Side-chain edits in a minibinder against TD and POZ domain-containing protein 3

The target is TD and POZ domain-containing protein 3 from Caerostris darwini, possibly a single domain of it.

Target sequence: MKDKLNKCLEVCDVDTDTLERMIKYMYCDVVEDIGWKDACLLYVAAHTYAIYSLKQKCSMILRESCCLSNVCEIIKHAYNYEDEYLKTFTKQYITGHYREIKEANEWKLLVAAKEKLVLDIVVPLLNTHI

Starting binder sequence: MEEFEEELKELVEQIKEASKTDAKKALKYLRKFARTIEKFLDVVDENPGLDKKEVKRYKKKFIALGKQASKIIDEMIARLAQ

Predicted starting complex, target first:
Amino acid sequence: MKDKLNKCLEVCDVDTDTLERMIKYMYCDVVEDIGWKDACLLYVAAHTYAIYSLKQKCSMILRESCCLSNVCEIIKHAYNYEDEYLKTFTKQYITGHYREIKEANEWKLLVAAKEKLVLDIVVPLLNTHI
Amino acid sequence: MEEFEEELKELVEQIKEASKTDAKKALKYLRKFARTIEKFLDVVDENPGLDKKEVKRYKKKFIALGKQASKIIDEMIARLAQ
């Protein structure tokens, strides 16, 4: 607990709202209702400062908020921060909604920039795409 | 269909060769591999009259090729991380 608080106090580049949420979690074990973008910020901060129980809570918020418009961003976080459950969840979401997602600009950007991640999606998609 | 198989096989060989000395080039070929699979899926969706047994046969071949490409890239990344 004290080690987590000391890491939070040394944080320089975390925005004020995210810092307040981290501190509240550390003292009260609570994350209030937040949108997926704020959950992404908190997720990154939690990973950076090794608050793994908070990272897990943020991962759950991201899974619950997952939709066509945000899944490509959420899966990038899953890969960047080595979250295997979130990786599996987001890959399954993309596979199940591939016909809609393939037309999105965010998917086209992912294909151009994240080649291995995209391969991890499209190869198994051959098994499920009918 | 055969044209997709020939292209994917060639890309696996290009990925393998590039992975030895030029990681950026290997990833560029991997991107083309993924796009080629997407094109195949589009063709299947746009042509429902295709022989479903043949489509399934090619899907199995392409999965095998994709696993080969993935393994080559994973080994390349592991070498670079050391």

All structures and binding outcomes described here are computed predictions, and none comes from an assay.

(1) Against the starting design, the mutant with tryptophan in place of Leu30 and glutamate in place of Asp74 loses heavily on predicted affinity. Leu30, on the binder's second helix, lies against the target's Glu115, Lys116 and Leu119, while Asp74, on the third helix, forms a salt bridge with Lys116. The mutant has no reliable bound structure. The bulky indole may not fit, or the longer acid may be misplaced, but the two effects cannot be separated. Neither edit is kept.

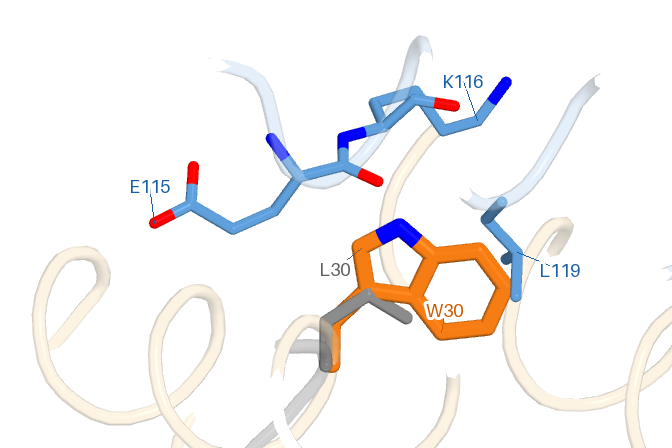
Tryptophan in place of Leu30, laid onto the earlier design's pose beside Glu115, Lys116 and Leu119, with the old side chain in gray, the new one in orange and target residues in blue. Only one of the repeated predictions is pictured each time, with dashes for its possible hydrogen bonds; the description keeps to bonds found in a majority of the models.

(2) Once alanine is put in place of Ile37, the binder is expected to grip the target far more loosely than the starting design does. Ile37, in the second helix, rests on the target's Val122 and Leu126. No dependable pose emerges for the mutant, plausibly because a lone methyl group cannot cover this hydrophobic patch. Isoleucine stays.

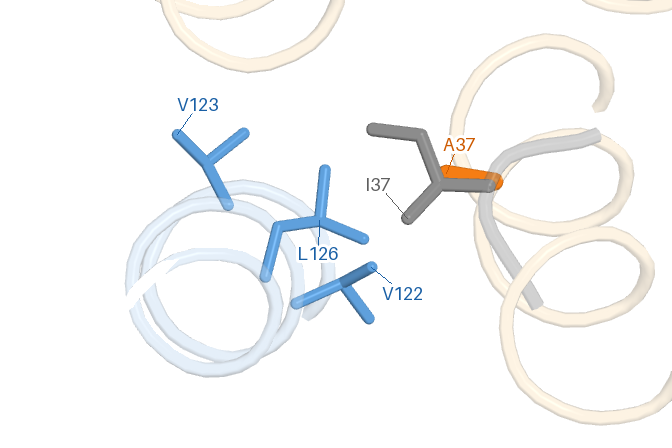
Alanine in place of Ile37, with the target's Val122, Val123 and Leu126.

(3) With valine in place of Leu41, the modelled complex is less stable. Leucine, a turn beyond Ile37, contacts the target's Leu125 and Leu126. The shorter valine meets the target's Ile130 instead, as does the binder's Val44, and the binder's Asp45 loses its salt bridge to the target's Lys102. The new contacts apparently do not repay these losses, and the edit is dropped.

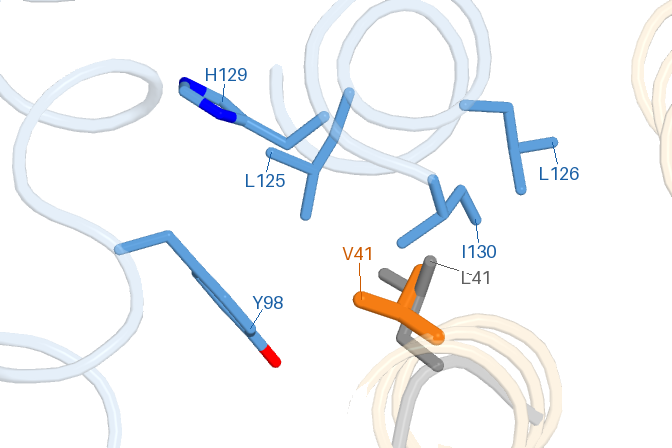
Valine in place of Leu41, with the target's Tyr98, Leu125, Leu126, His129 and Ile130.

(4) The mutant with aspartate in place of Ala34 and arginine in place of Lys59 falls far behind the starting design on predicted affinity. Ala34, in the second helix, only grazes the target's Val118 and Val122, and Lys59, in the third, leans on Leu126. The mutant cannot be placed with confidence. Burying a charge beside two valines would be costly, though arginine may share the blame. Both edits are discarded.

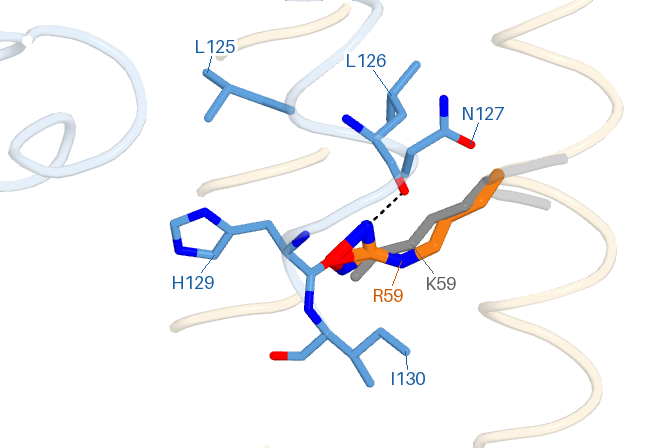
Arginine in place of Lys59, with the target's residues from Leu125 to Ile130.

(5) Once phenylalanine is put in place of Leu30, the binder is predicted to hold the target far more loosely. Leucine's fit against the target's Glu115, Lys116 and Leu119 gives way to an uncertain pose. This edit stands alone, and together with the tryptophan mutant it suggests that the site has no room for an aromatic ring. Leucine stays.

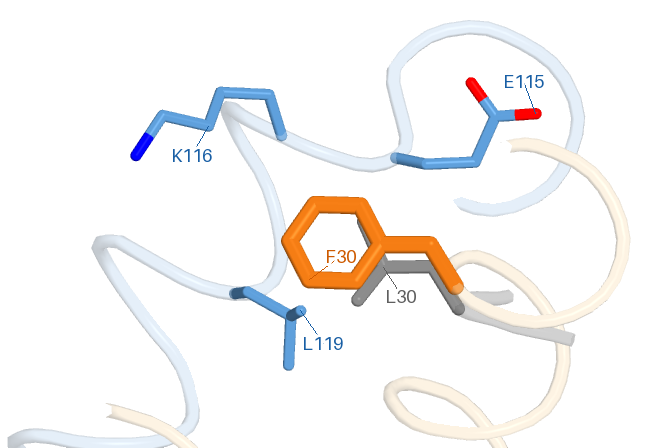
Phenylalanine in place of Leu30, with the target's Glu115, Lys116 and Leu119.

(6) With isoleucine in place of Arg35, the computed complex is more stable. Both side chains reach from the second helix to the target's Val111, so the partner is unchanged. Arginine forms no salt bridge here, and a compact hydrocarbon probably suits a valine neighbour better than a long, flexible, charged chain. This mutant becomes the best design so far.

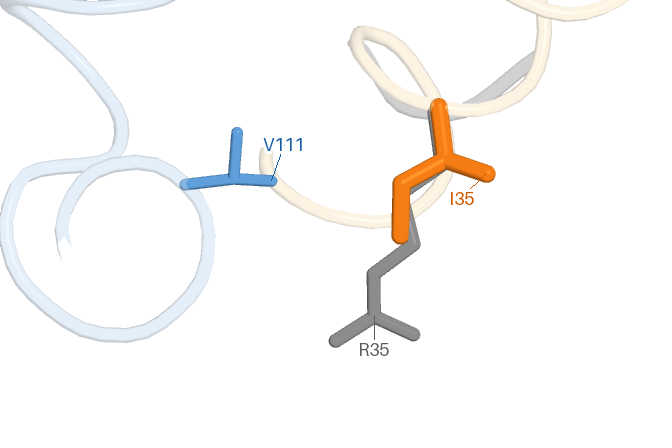
Isoleucine in place of Arg35, with the target's Val111.

(7) Against the best design so far, the mutant with tryptophan in place of Phe62 loses on predicted affinity. From the third helix, phenylalanine just brushes the target's Leu126, whereas tryptophan packs properly against it. The fuller contact does not account for the loss, and it shows that touching more of the target need not help. Phenylalanine is retained.

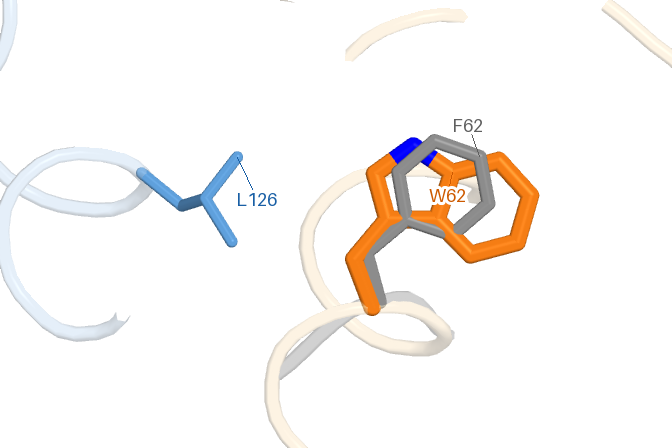
Tryptophan in place of Phe62, with the target's Leu126.

(8) Once tryptophan is put in place of Glu38, the binder is expected to grip far more loosely than the best design so far. Glu38, in the second helix, lies against the target's Tyr98 and Trp107 and hydrogen-bonds to both. The mutant yields no trustworthy pose. An indole cannot accept those hydrogen bonds and is probably too large for the space beside the two rings. The edit is set aside.

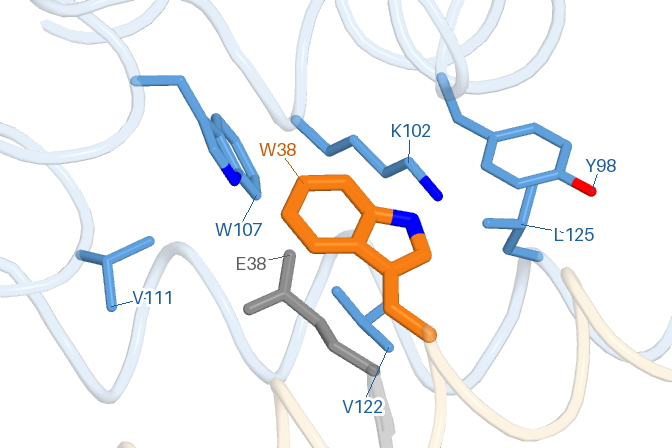
Tryptophan in place of Glu38, with the target's Tyr98, Lys102, Trp107, Val111, Val122 and Leu125.

(9) With histidine in place of Asp42, the predicted complex is less stable. Aspartate, on the second helix, forms a salt bridge with the target's Lys102, which histidine scarcely reaches. Histidine is mostly neutral, so the missing charge pair is the likely cost. Aspartate remains.

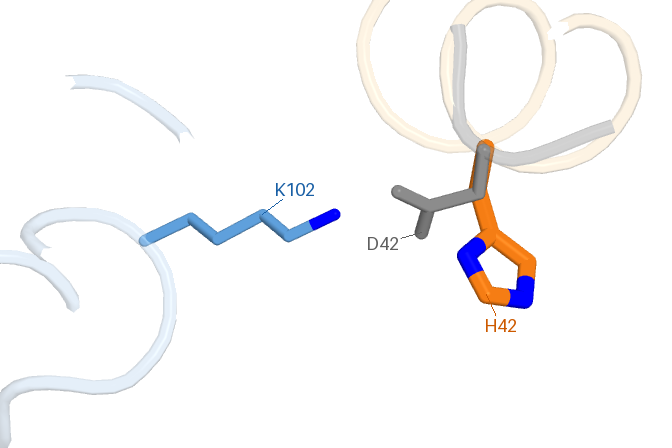
Histidine in place of Asp42, with the target's Lys102.

(10) Against the best design so far, the mutant with glutamine in place of Arg31 loses heavily on computed affinity. Arginine stretches from the second helix across the target's Val111, Ala112 and Glu115. Glutamine hydrogen-bonds to the backbone of Val111 and contacts Val111 and Lys114, leaving Ala112 and Glu115. The new bond seems a poor exchange for a long, positive side chain near the target's glutamate. Arginine is kept.

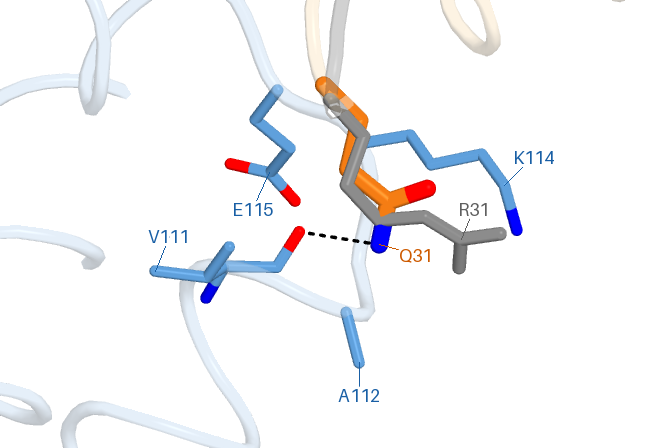
Glutamine in place of Arg31, with the target's Val111, Ala112, Lys114 and Glu115.

(11) Once glutamine is put in place of Lys59 and glycine in place of Ser70, the binder is predicted to grip more tightly than the best design so far. Glutamine preserves lysine's contact with the target's Leu126 and its hydrogen bond to the backbone of His129, and also reaches Ile130 in the terminal loop. Farther along the third helix, glycine gives up serine's hydrogen bond to the target's Lys116 and only skims Lys116 and Leu119. Added packing or a closer approach of the helix could explain the gain, but neither edit is tested alone. Both are carried forward.

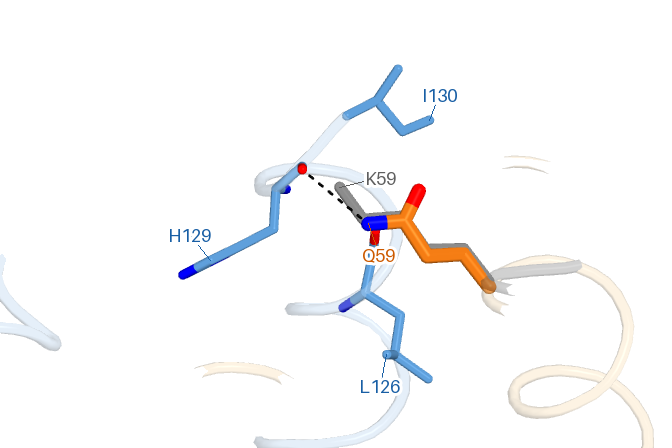
Glutamine in place of Lys59, with the target's Leu126, His129 and Ile130.

(12) With leucine in place of Ile37 and tyrosine in place of Gln59, the modelled complex is far less stable. Leucine still meets the target's Val122 and Leu126. Tyrosine lies against the target's Leu126, His129 and Ile130 but lacks the backbone hydrogen bond. Elsewhere, the binder's Glu38 stops packing against the target's Trp107, Phe40 leaves Leu126, and Asp45 loses its hydrogen bond to His129. Either new shape may have unsettled the second helix, and neither is adopted.

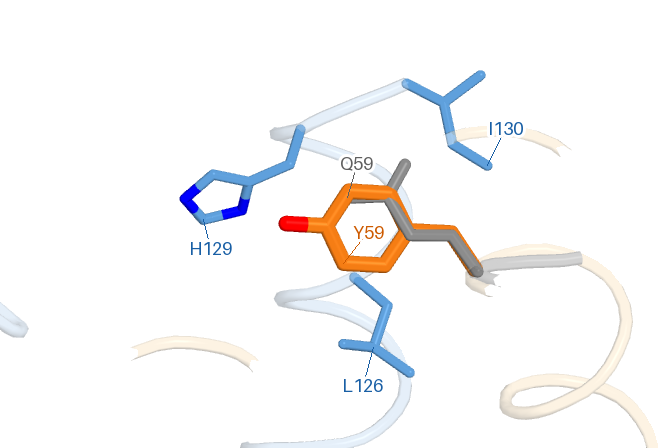
Tyrosine in place of Gln59, with the target's Leu126, His129 and Ile130.

(13) The mutant with leucine in place of Ile35 and asparagine in place of Glu38 falls far short of the best design so far on predicted affinity. The original residues cover the target's Val111 and its Tyr98 and Trp107 pair, respectively, while the mutant has no dependable binding arrangement. Asparagine may be too short to reach the rings, though leucine's different branching could also matter. Both edits are dropped.

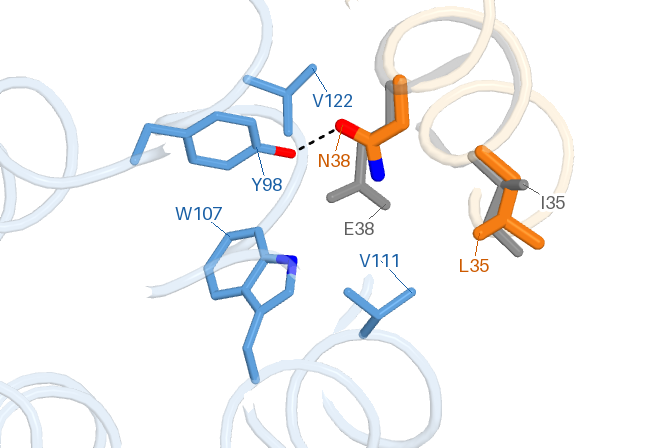
Asparagine in place of Glu38 and leucine in place of Ile35, with the target's Tyr98, Trp107, Val111 and Val122.

(14) Once glutamine is put in place of Phe62 and tyrosine in place of Gly66, the binder is expected to hold the target far more loosely. Both third-helix residues originally make only glancing contact, Phe62 with the target's Leu126 and Gly66 with Leu119 and Val123. The mutant's pose is unresolved. A glycine this close to the target may leave no space for a ring, and losing phenylalanine could disturb the binder's own packing. Neither edit is retained.

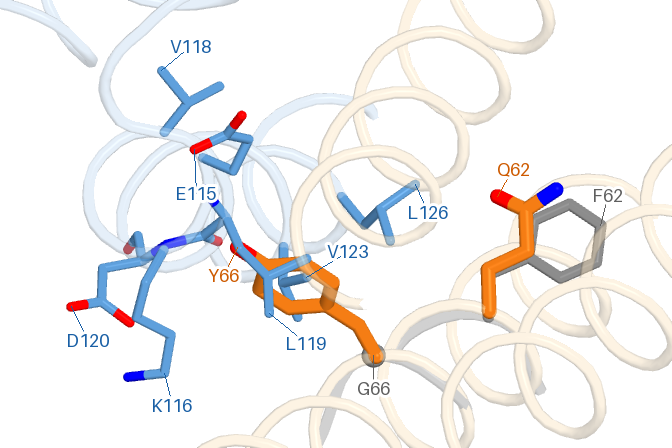
Tyrosine in place of Gly66 and glutamine in place of Phe62, laid onto the earlier design's pose near the target's Lys116, Leu119, Val123 and Leu126.

(15) With glutamate in place of Gln59, the computed complex is about as stable as before. Glutamate keeps the contact with the target's Leu126 but loses both Ile130 and the hydrogen bond to the backbone of His129. These loop contacts therefore appear dispensable, which cautions against crediting them for the gain in mutant 11. Glutamine stays.

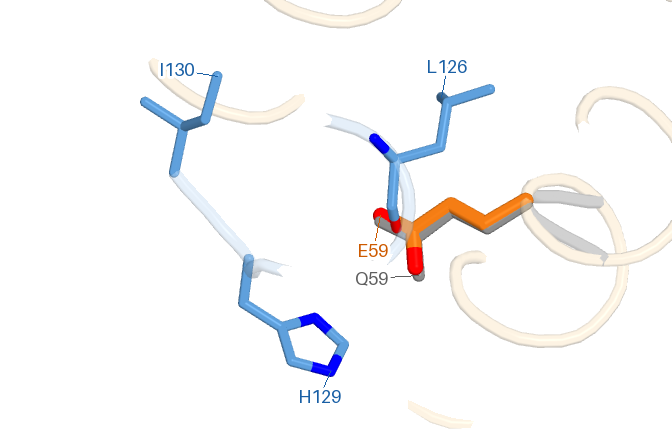
Glutamate in place of Gln59, with the target's Leu126, His129 and Ile130.

(16) Against the best design so far, the mutant with asparagine in place of Ala34 wins on predicted affinity. Where alanine hardly meets the target's Val118 and Val122, asparagine packs against Val118 and Leu119 and hydrogen-bonds to the backbone of Glu115. The binder's Leu27 gains contact with the target's Glu115, while Leu30 leaves Lys116 and Arg31 leaves Val111. The neutral amide probably fills a gap while donating a bond that the similarly sized aspartate of mutant 4 cannot. This mutant is now the best design so far.

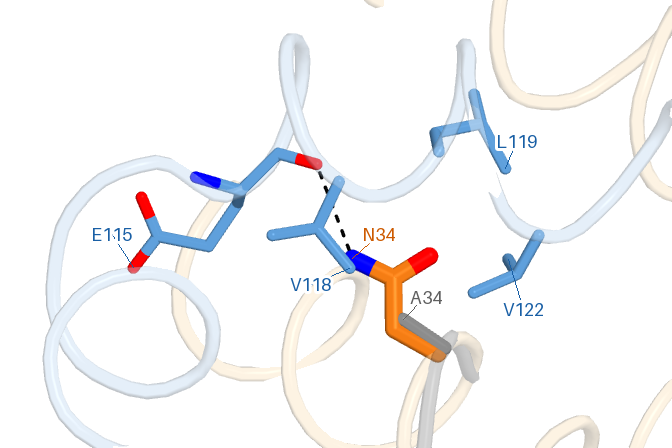
Asparagine in place of Ala34, with the target's Glu115, Val118, Leu119 and Val122.

(17) Once histidine is put in place of Asp74, the binder is predicted to grip far more loosely than the best design so far. The edit removes the acid paired with the target's Lys116, and no credible pose is found. That salt bridge may anchor this end of the third helix. Whether glutamate could serve remains open, since mutant 1 also alters Leu30. Aspartate is kept.

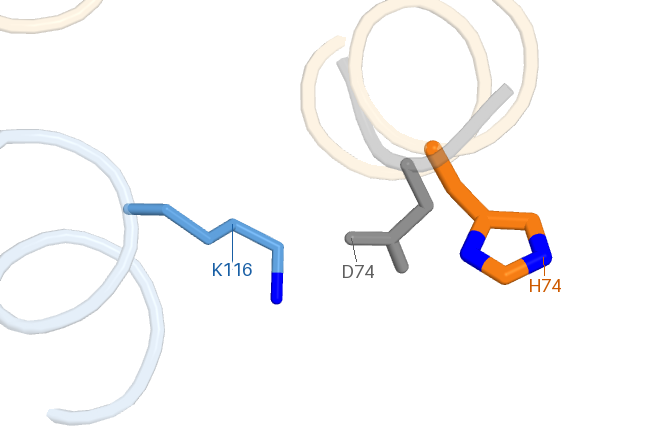
Histidine in place of Asp74, laid onto the earlier design's pose beside the target's Lys116.

(18) With methionine in place of Glu38 and aspartate in place of Leu41, the modelled complex is about equally stable. Methionine trades the hydrogen bonds to the target's Tyr98 and Trp107 for nonpolar contact with Trp107, Val111 and Val122. Aspartate trades leucine's packing against the target's Tyr98, Leu125, Leu126 and His129 for a salt bridge with Arg99. The binder's Asp45 also loses its hydrogen bond to the target's His129. The polar and nonpolar roles seem to swap between the two positions, although neither edit is shown to be harmless alone. The pair is not carried forward.

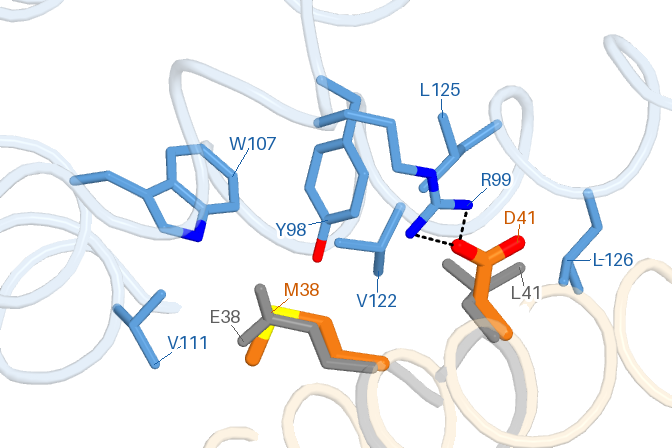
Methionine in place of Glu38 and aspartate in place of Leu41, with the target's Tyr98, Arg99, Trp107, Val111, Val122, Leu125 and Leu126.

(19) Against the best design so far, the mutant with lysine in place of Arg31 roughly ties on predicted affinity. In that design, arginine lies against the target's Ala112 and Glu115, hydrogen-bonding to the backbone of the first and forming a salt bridge with the second. Lysine keeps only the packing against Ala112. Given the heavy loss with glutamine, length and positive charge may matter more than these particular bonds. Arginine remains.

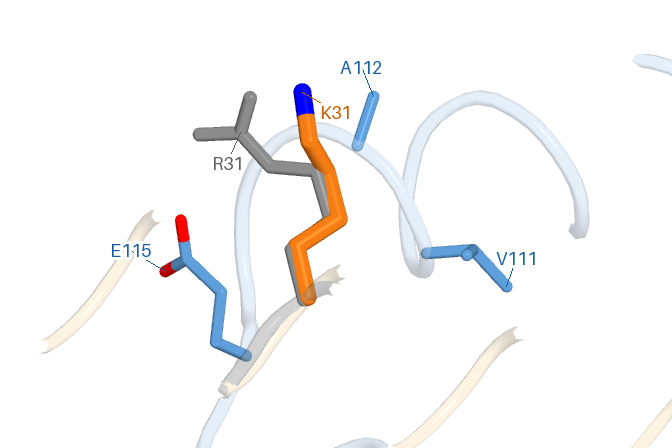
Lysine in place of Arg31, with the target's Val111, Ala112 and Glu115.

The best design overall is mutant 16, which carries asparagine in place of Ala34, isoleucine in place of Arg35, glutamine in place of Lys59 and glycine in place of Ser70. It is predicted to bind far more strongly than the starting design, with a confidently modelled interface.

Final binder sequence: MEEFEEELKELVEQIKEASKTDAKKALKYLRKFNITIEKFLDVVDENPGLDKKEVKRYQKKFIALGKQAGKIIDEMIARLAQ

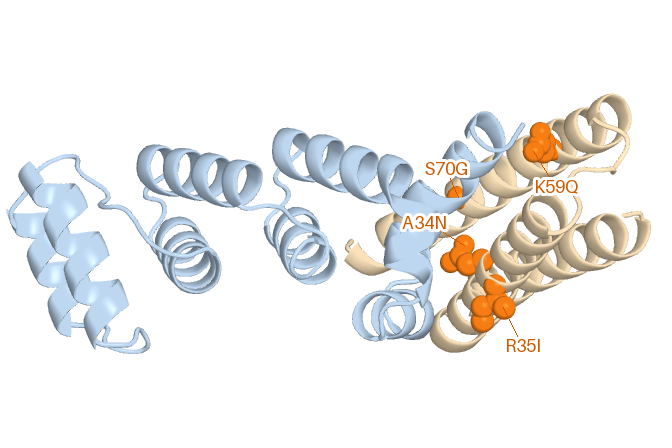
The whole final complex, with the target in pale blue, the binder in pale orange and the side chains that differ from the start as orange spheres.

On this target, the predictions favor closely fitted aliphatic side chains along the binder's second helix: Leu30 against the target's Leu119, Ile35 against Val111, Ile37 against Val122 and Leu126, and Leu41 against Leu125 and Leu126. Among them, a small neutral amide at position 34 reaches the target's backbone. Position 38 suits glutamate, bonded to the target's Tyr98 and Trp107, although methionine there combined with aspartate at 41 does about as well. The binder's Phe33, Phe40 and Ile63 also cover the hydrophobic surface but are not varied.

Around this core, the predictions favor complementary charges, with aspartates at binder positions 42 and 74 facing the target's Lys102 and Lys116, and arginine or lysine at 31 near Glu115. Position 59 accepts glutamine or glutamate, and glycine at 70 is supported only as part of a pair. The predictions argue against aromatic rings at 30, tryptophan at 38 or 62, alanine at 37, valine at 41, glutamine at 31 and histidine at 42 or 74. A bulky residue at 66 and an acid at 34 are also suspect, though each is seen only alongside another edit.